An exposed helical surface rich in leucine and aromatic side chains poses a particular chemical problem. Its nonpolar groups offer few directional interactions, so a binder must cover them by fit, without burying neighbouring polar groups unpartnered. The site studied here, on a histidine kinase from Bacteroidales, was of this kind, and the binder was a 126-residue nanobody. All structures were models, and the effects on binding were estimated from them without any experimental test. Residues are numbered sequentially along each chain, not by an antibody scheme.

Target sequence: MVPFSCRERVQPFCQSDFRAFPANAGQEGTGKPEDKAELALYKAQIDPHFLFNTLNTLYGLVIQKSEKAESAFAQFADMVQYMYTHAKDDTVAVRDEIDYIGHYIDLQSLRLNRHTKVVWECETDDDTLRIPPMLLVTFVENAFKYGASSSKDCTIRIRMEIEEGALRFTTQNGIMKKRHEKEPAVGIENCRARLELLYPGRFTLTAREENSEYELNLTIRLK

Starting nanobody sequence: QVQLVESGGGSVQAGGSLRLSCAASGNTFRILIMGWFRQAPGKEREGVAALTASDGSTYYADSVKGRFTVSLDNAKNTVYLQMNSLKPEDTALYYCAAIVIIRSPNPPDNKVDFYWGQGTQVTVSA

In silico complex, binder last:
Amino acid sequence: MVPFSCRERVQPFCQSDFRAFPANAGQEGTGKPEDKAELALYKAQIDPHFLFNTLNTLYGLVIQKSEKAESAFAQFADMVQYMYTHAKDDTVAVRDEIDYIGHYIDLQSLRLNRHTKVVWECETDDDTLRIPPMLLVTFVENAFKYGASSSKDCTIRIRMEIEEGALRFTTQNGIMKKRHEKEPAVGIENCRARLELLYPGRFTLTAREENSEYELNLTIRLK
Amino acid sequence: QVQLVESGGGSVQAGGSLRLSCAASGNTFRILIMGWFRQAPGKEREGVAALTASDGSTYYADSVKGRFTVSLDNAKNTVYLQMNSLKPEDTALYYCAAIVIIRSPNPPDNKVDFYWGQGTQVTVSA
Repeated sequence: MVPFSCRERVQPFCQSDFRAFPANAGQEGTGKPEDKAELALYKAQIDPHFLFNTLNTLYGLVIQKSEKAESAFAQFADMVQYMYTHAKDDTVAVRDEIDYIGHYIDLQSLRLNRHTKVVWECETDDDTLRIPPMLLVTFVENAFKYGASSSKDCTIRIRMEIEEGALRFTTQNGIMKKRHEKEPAVGIENCRARLELLYPGRFTLTAREENSEYELNLTIRLK
Repeated sequence: QVQLVESGGGSVQAGGSLRLSCAASGNTFRILIMGWFRQAPGKEREGVAALTASDGSTYYADSVKGRFTVSLDNAKNTVYLQMNSLKPEDTALYYCAAIVIIRSPNPPDNKVDFYWGQGTQVTVSA
């Protein structure tokens, strides 16, 4: 197993410890009770690395006068709008998270070469069920981070099923990137902590590494 | 609409420091993310550093981590890039970019939009 090691400290100042503070580095400050701040942090995290690299890719499409540029910008704007609009919401409809994941995958595919294939499969009997925003995409991001390659053939598989109020979500990727000891705190333990807060006793989260493949399995009882 | 204007570029010797600024101006917008790209002669454009305005989270390219610091002055809508321990490999055209929300009098009409600056040259001599 390649664990997503996370020593995530949640607010009162978790993000502050994690990053340089702008102004003197004085972004500011904290002050909320730790459990509420922790939940807000997990809900509201925006990965500036992905966003800014995607913006660079889209700018390149405009310069190249690619016919994909307009639709790619629309998908990116929709995705950023989702983050902005729902950062403070406790839940969204599952279909909104599914749409977000689809946009994420499409934009990542603009950055990937022919060596990385992505399989996205989603089946649900009720896409109006509620789920915290940005919960599932975190696992998708990790699958791309470690499973994409510019030089080796590889496949990233993402499956989501909802049946009778039970969510099953899996990711599977080959291990294409050597993990460095400086690996970030974002990972399975951060996600587990969020799930413990939101679904105590109602989820399972496991990760397995076998034969140079990484597999993550999440189940949540939504009802 | 939003305009981004960079300043602070110039020439320095290796080991020196420079501070770039990028001021965003315009009507009724809010910055979500601001940051810096660079493009060296004959090379692909790459992201250098970025900062999320809402929570201060940052990104740095590995090649600049520990040497460069990005920061934002919310009152001035200005992002800065403090560049220390400069190397000849840092020679590039540096330009800023921003992801913003354009505010409408009717909030459901707020829109995400994207802007790029014209760039400022940084030259680091051996």

In the starting model, the nanobody's framework residues F37, R45, Y95 and W116 met the target's helical stretch from F52 to Y59. CDR3 laid I99, V112 and F114 against target L55 and the helix spanning F73 to Q81. CDR1 reached target L51, F52 and Y84, while the nanobody's own Y59, in CDR2, rested on target P48 and H49. Every change below was made in the nanobody, and each mutant was compared with the parent sequence, meaning the best design up to that point.

G35D+N110R was predicted to weaken binding severely, and no reliable complex could be modelled. In the parent, G35 of CDR1 had grazed target F52, and N110 of CDR3 had made a backbone hydrogen bond to target Q81. An aspartate beside the phenylalanine ring may have been costly to bury, although its effect could not be separated from that of the arginine.

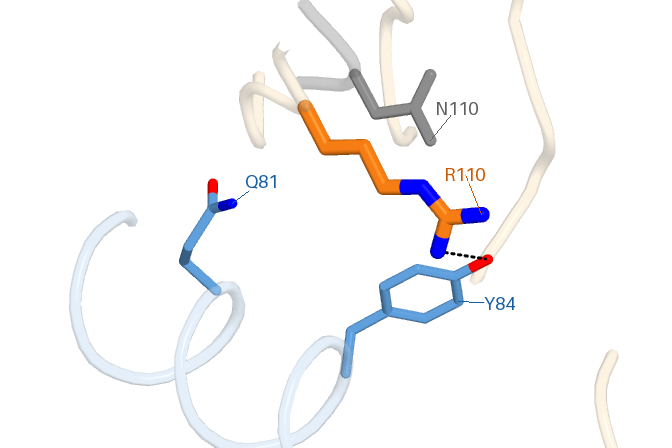
N110R is shown near target Q81 and Y84, with the old side chain gray, the new one orange and target residues blue, as in all the close-ups. In every panel, a dashed line is a polar contact in that particular model; the text follows the consensus of the predictions, so the two can differ.

S54I+I99L was far inferior by the score and likewise left the binding mode uncertain. S54 in CDR2 had no persistent partner, whereas I99 in CDR3 had lain against target L55 and F76. Leucine keeps the size of isoleucine but moves its branch, which might have spoiled that fit; the newly exposed hydrophobe at position 54 could also have been responsible.

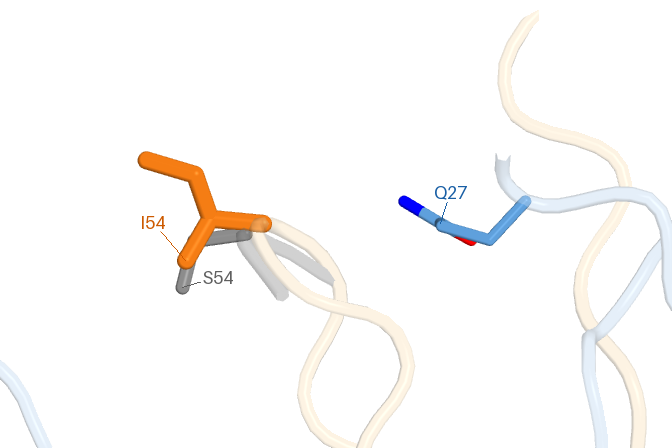
S54I is shown with target Q27, the mutant laid onto the parent's pose.

S54N+S57W+Y59S+F114L was predicted to impair binding, with no dependable placement of the nanobody. The CDR2 serines had contributed little, S57 only brushing target P48. The aromatic losses seemed more consequential, since nanobody Y59 had covered target P48 and H49, and F114 in CDR3 had sat among target L55, F73, F76 and A77.

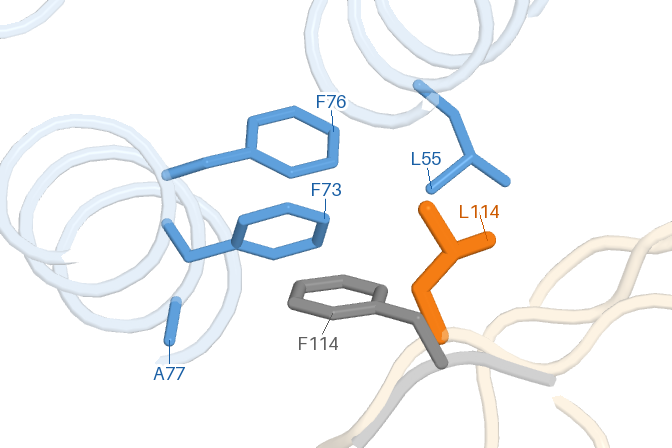
F114L is shown among target L55, F73, F76 and A77, the mutant laid onto the parent's pose.

Y59V alone was predicted to weaken binding, and its orientation on the target was unresolved. Valine is nonpolar but short, and plausibly could not span the surface of target P48 and H49 that the tyrosine had covered.

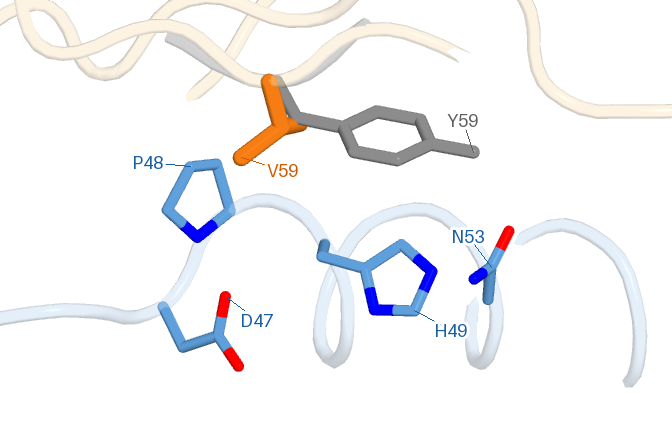
Y59V is shown beside target D47, P48, H49 and N53, the mutant laid onto the parent's pose.

For T52D, binding was predicted to be greatly impaired, and no credible pose emerged. The CDR2 threonine had made only glancing contact with target I46 and P48, so there was little packing to lose. More probably, a carboxylate was unwelcome beside these nonpolar side chains, where it would shed water without gaining a countercharge.

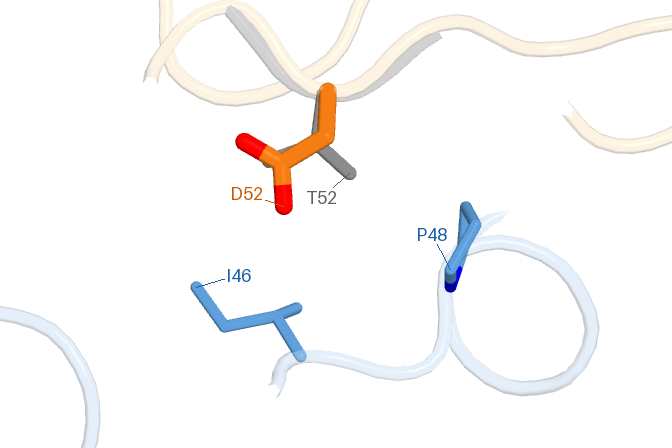
T52D is shown next to target I46 and P48, the mutant laid onto the parent's pose.

G56L+T58Y+Y59A+I99V was markedly inferior by the score and could not be placed with confidence. It added bulk at CDR2 positions that had little or no contact, while shortening the side chains that had met target P48 and H49 (position 59) and target L55 and F76 (position 99). Lost packing was a reasonable explanation, though no single change could be blamed. The starting design therefore remained the parent sequence.

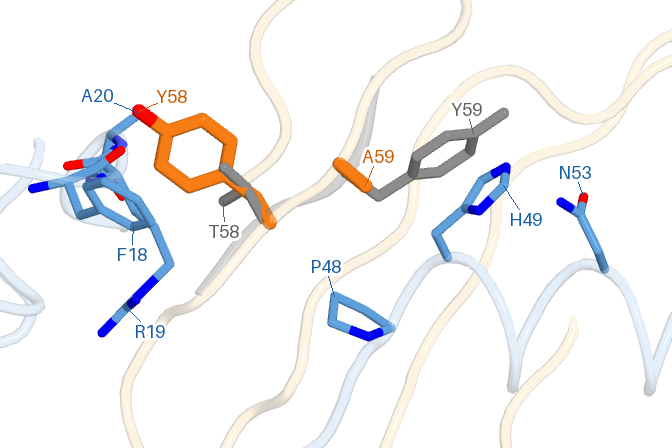
Y59A and T58Y are shown near target R19, P48, H49 and N53, the mutant laid onto the parent's pose.

R30E was predicted to strengthen binding substantially. The CDR1 arginine had both hydrogen-bonded to target Y84 and leaned against it; the glutamate kept only the hydrogen bond, and the nanobody shifted on the target. A carboxylate is a good acceptor for a tyrosine hydroxyl, but the contacts alone did not explain so large a gain. This mutant became the parent sequence.

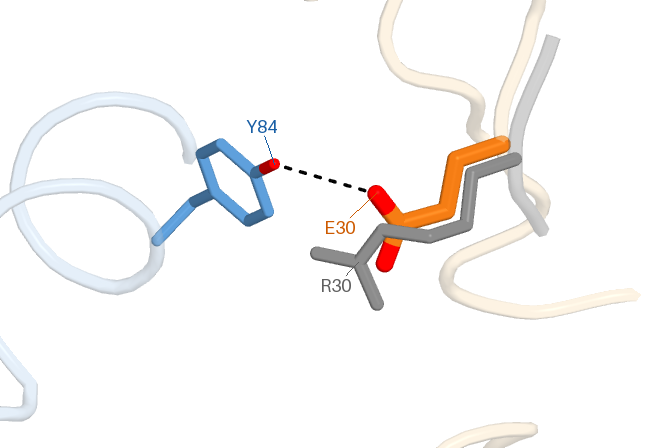
R30E is shown with target Y84.

I33F+T52Y was predicted to improve binding. In CDR1, F33 retained the isoleucine's contact with target L51 and extended to L55. In CDR2, where threonine had just skimmed target P48, Y52 lay against Q45, P48 and L51 and hydrogen-bonded to the backbone of I46. Tyrosine appeared well suited to this junction of loop and helix, offering a ring to the nonpolar side chains and a polar group to the exposed backbone. As the pose adjusted, nanobody I99 gained target V80 and W116 gained L58, while A97 left F52. Both changes were carried forward, their separate contributions unknown.

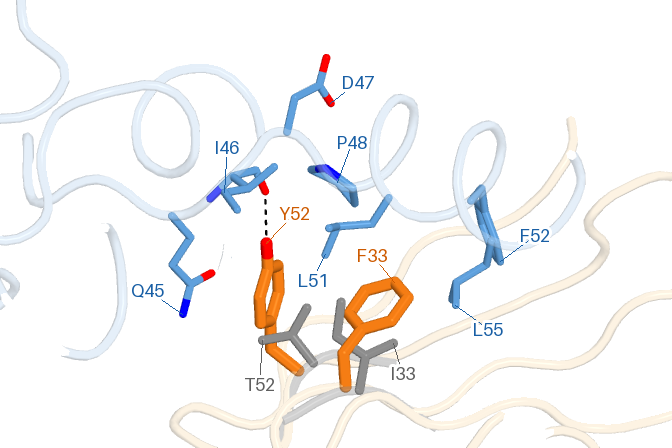
T52Y and I33F are shown against target Q45, I46, P48, L51, F52 and L55.

F33A+Y52W+D55T+Y59D was predicted to weaken binding sharply. A33 touched target F52 in place of L51 and L55. W52 kept P48 and L51 and reached L41, but lost Q45 and the hydrogen bond to I46. Although T55 in CDR2 found target Y42, D59 held no lasting contact where the tyrosine had by then covered P48 and F52. The nanobody moved, and the recent contacts with target V80 and L58 disappeared, suggesting that new peripheral contacts could not repay losses at the centre.

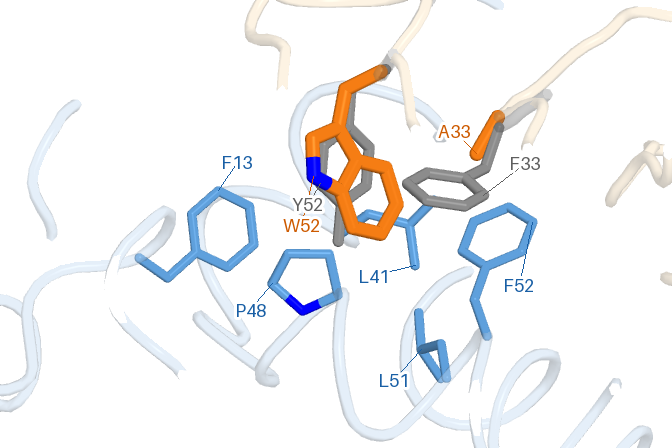
Y52W and F33A are shown with target L41, P48, L51 and F52, the parent laid onto the mutant's pose.

R103P left predicted binding essentially unchanged and was not adopted at this point. The pose shifted, but neither side chain at this CDR3 position engaged the target consistently, which fitted its tolerance of so different a residue.

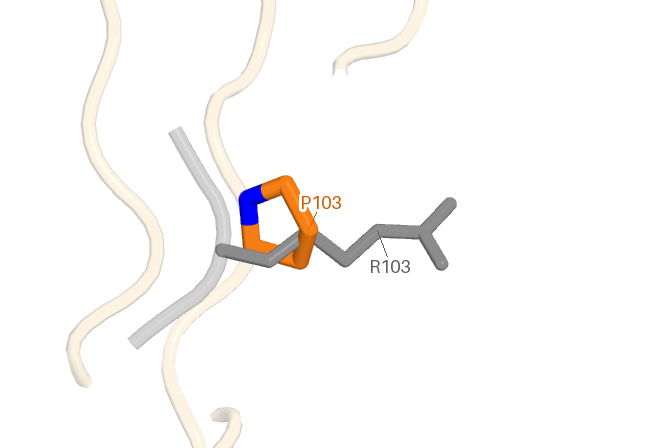
R103P is shown with no target residue close enough to be drawn.

Y52I+N106S+P108S+F114Y was much inferior by the score. The serines replaced CDR3 residues that lay clear of the target and formed no stable contacts themselves. I52 retained only target P48, giving up Q45, L51 and the backbone hydrogen bond. Y114 kept target L55, L58 and F73 but lost F76 and A77, perhaps because its hydroxyl fitted poorly in this nonpolar patch. In the altered pose, nanobody R45 exchanged its hydrogen bonds to target N56 for one to target Y59, and I99 lost V80.

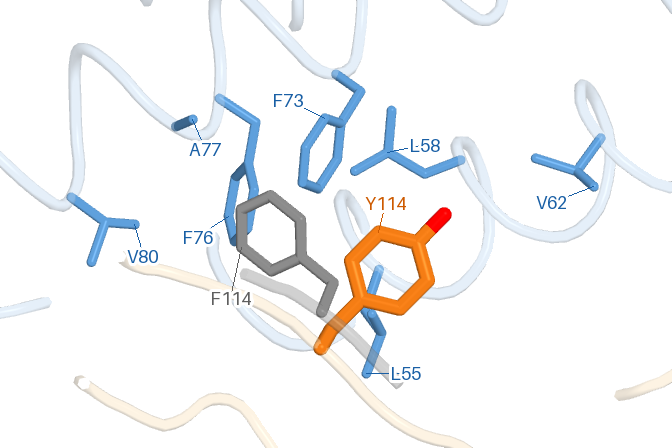
F114Y is shown among target L55, L58, F73, F76 and A77.

With Y59K, binding was predicted to be impaired. The lysine still touched target P48 but no longer F52, and the nanobody shifted. A flexible chain ending in a charge was presumably a poor cover for the target's aromatic ring.

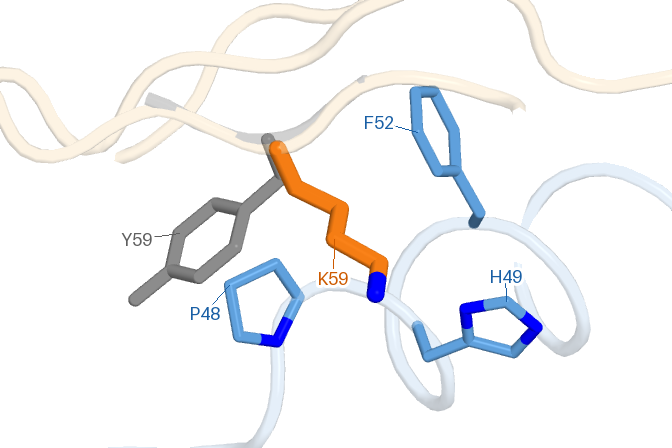
Y59K is shown beside target P48, H49 and F52, the parent laid onto the mutant's pose.

S54D+Y59I+R103P+N110V was superior by the score. At position 54, a hydrogen bond to target Q45 gave way to a salt bridge with K43, so this acid had a countercharge. I59 maintained the contacts with target P48 and F52 and added H49; isoleucine may have supplied reach that valine lacked, although the two were tried in different backgrounds. Where N110 had only skirted target Q81, V110 made a backbone hydrogen bond to it and rested against Y84, while nanobody L32 moved from Y84 to M83. P103 remained out of contact and had been neutral alone, so the gain probably arose among the other changes. All four entered the parent sequence.

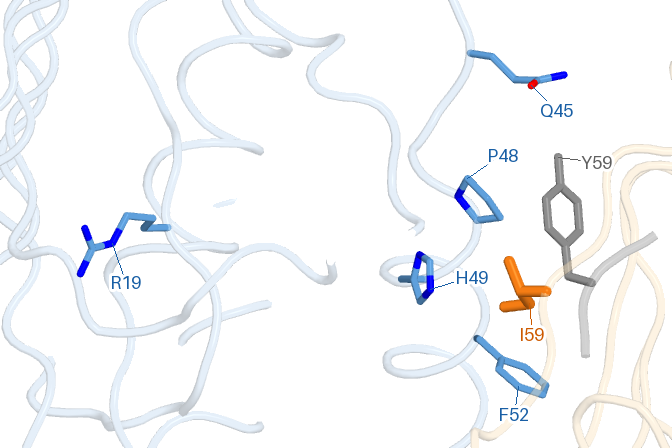
Y59I is shown with target P48, H49 and F52.

F33I+V110T was predicted to impair binding considerably. In this parent F33 had spanned target P48, L51, F52 and L55, whereas isoleucine reached only F52. T110 preserved the backbone bond to target Q81 but lost Y84, consistent with the replacement of a methyl by a hydroxyl. Nanobody A97 gained target L55, but Y52 lost Q45, I99 lost V80, and the salt bridge to K43 broke, so the disturbance extended beyond the changed positions.

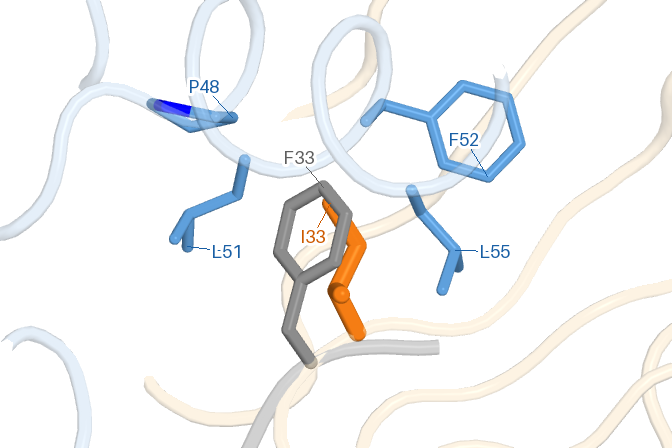
F33I is shown against target P48, L51, F52 and L55.

M34A+Y52T+D54G+I59Y was inferior by the score. Position 34 in CDR1 had no regular target contact before or after. T52 lost the tyrosine's packing and hydrogen bond, G54 could not pair with target K43, and the restored nanobody Y59 met only P48. The pose moved and L32 left target M83. A loosened CDR2 seemed the likeliest cause, though a structural effect of M34A could not be excluded.

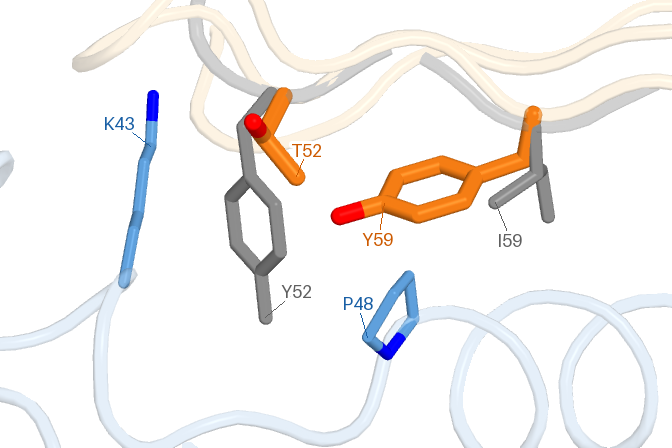
I59Y and Y52T are shown with target K43 and P48, the parent laid onto the mutant's pose.

F33I+F114E was predicted to weaken binding profoundly and yielded no trustworthy model of the complex. It removed both the ring covering target P48, L51, F52 and L55 and the ring seated among L55, F73, F76 and A77. The glutamate would also have placed a charge in a hydrocarbon environment, probably compounding the loss.

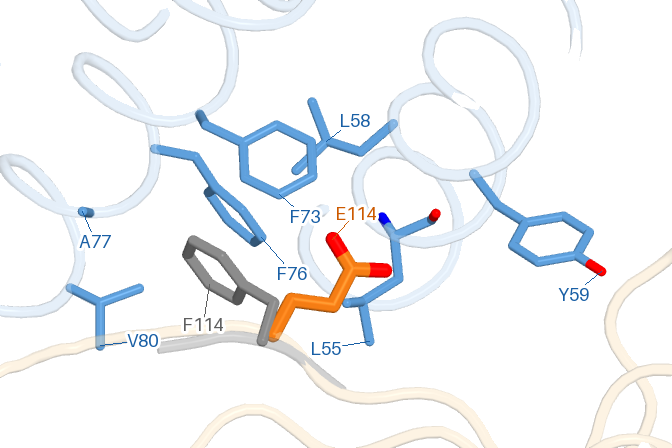
F114E is shown among target L55, F73, F76 and A77, the mutant laid onto the parent's pose.

The best design overall was thus R30E+I33F+T52Y+S54D+Y59I+R103P+N110V. Its interface was modelled with confidence, and it was predicted to bind much more strongly than the starting nanobody.

Final nanobody sequence: QVQLVESGGGSVQAGGSLRLSCAASGNTFEILFMGWFRQAPGKEREGVAALYADDGSTIYADSVKGRFTVSLDNAKNTVYLQMNSLKPEDTALYYCAAIVIIPSPNPPDVKVDFYWGQGTQVTVSA

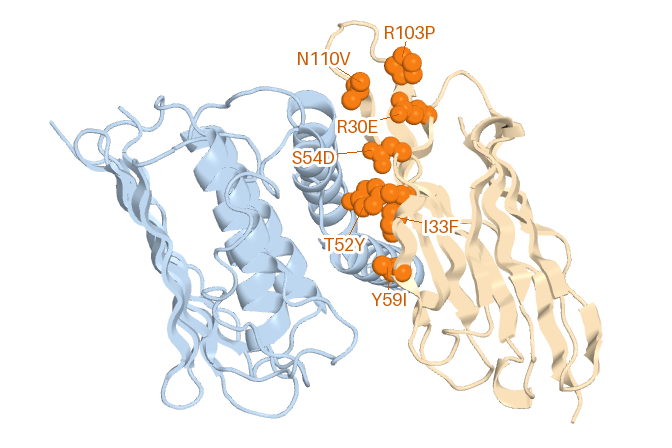
The whole final complex is shown with the target pale blue, the nanobody pale orange and side chains that differ from the start as orange spheres.

Taken together, the predictions favoured broad nonpolar coverage of the target's helices: phenylalanine at nanobody position 33 over P48, L51, F52 and L55, and phenylalanine at 114 with isoleucine at 99 over the surface around L55 and F76. Framework residues F37, R45, Y95 and W116 completed the interface but were never varied. At the margins, the favoured residues were tyrosine at 52 for the target's I46 backbone and P48, aspartate at 54 for K43, isoleucine at 59 for P48, H49 and F52, and valine at 110 and glutamate at 30 for Y84. Of these, only the glutamate's benefit was isolated by a single change. The predictions disfavoured aspartate at 52 and a short or charged residue at 59 and, on the weaker evidence of combined changes, any replacement of the phenylalanines at 33 and 114. Charge appeared best kept to the rim, where it could meet a polar partner.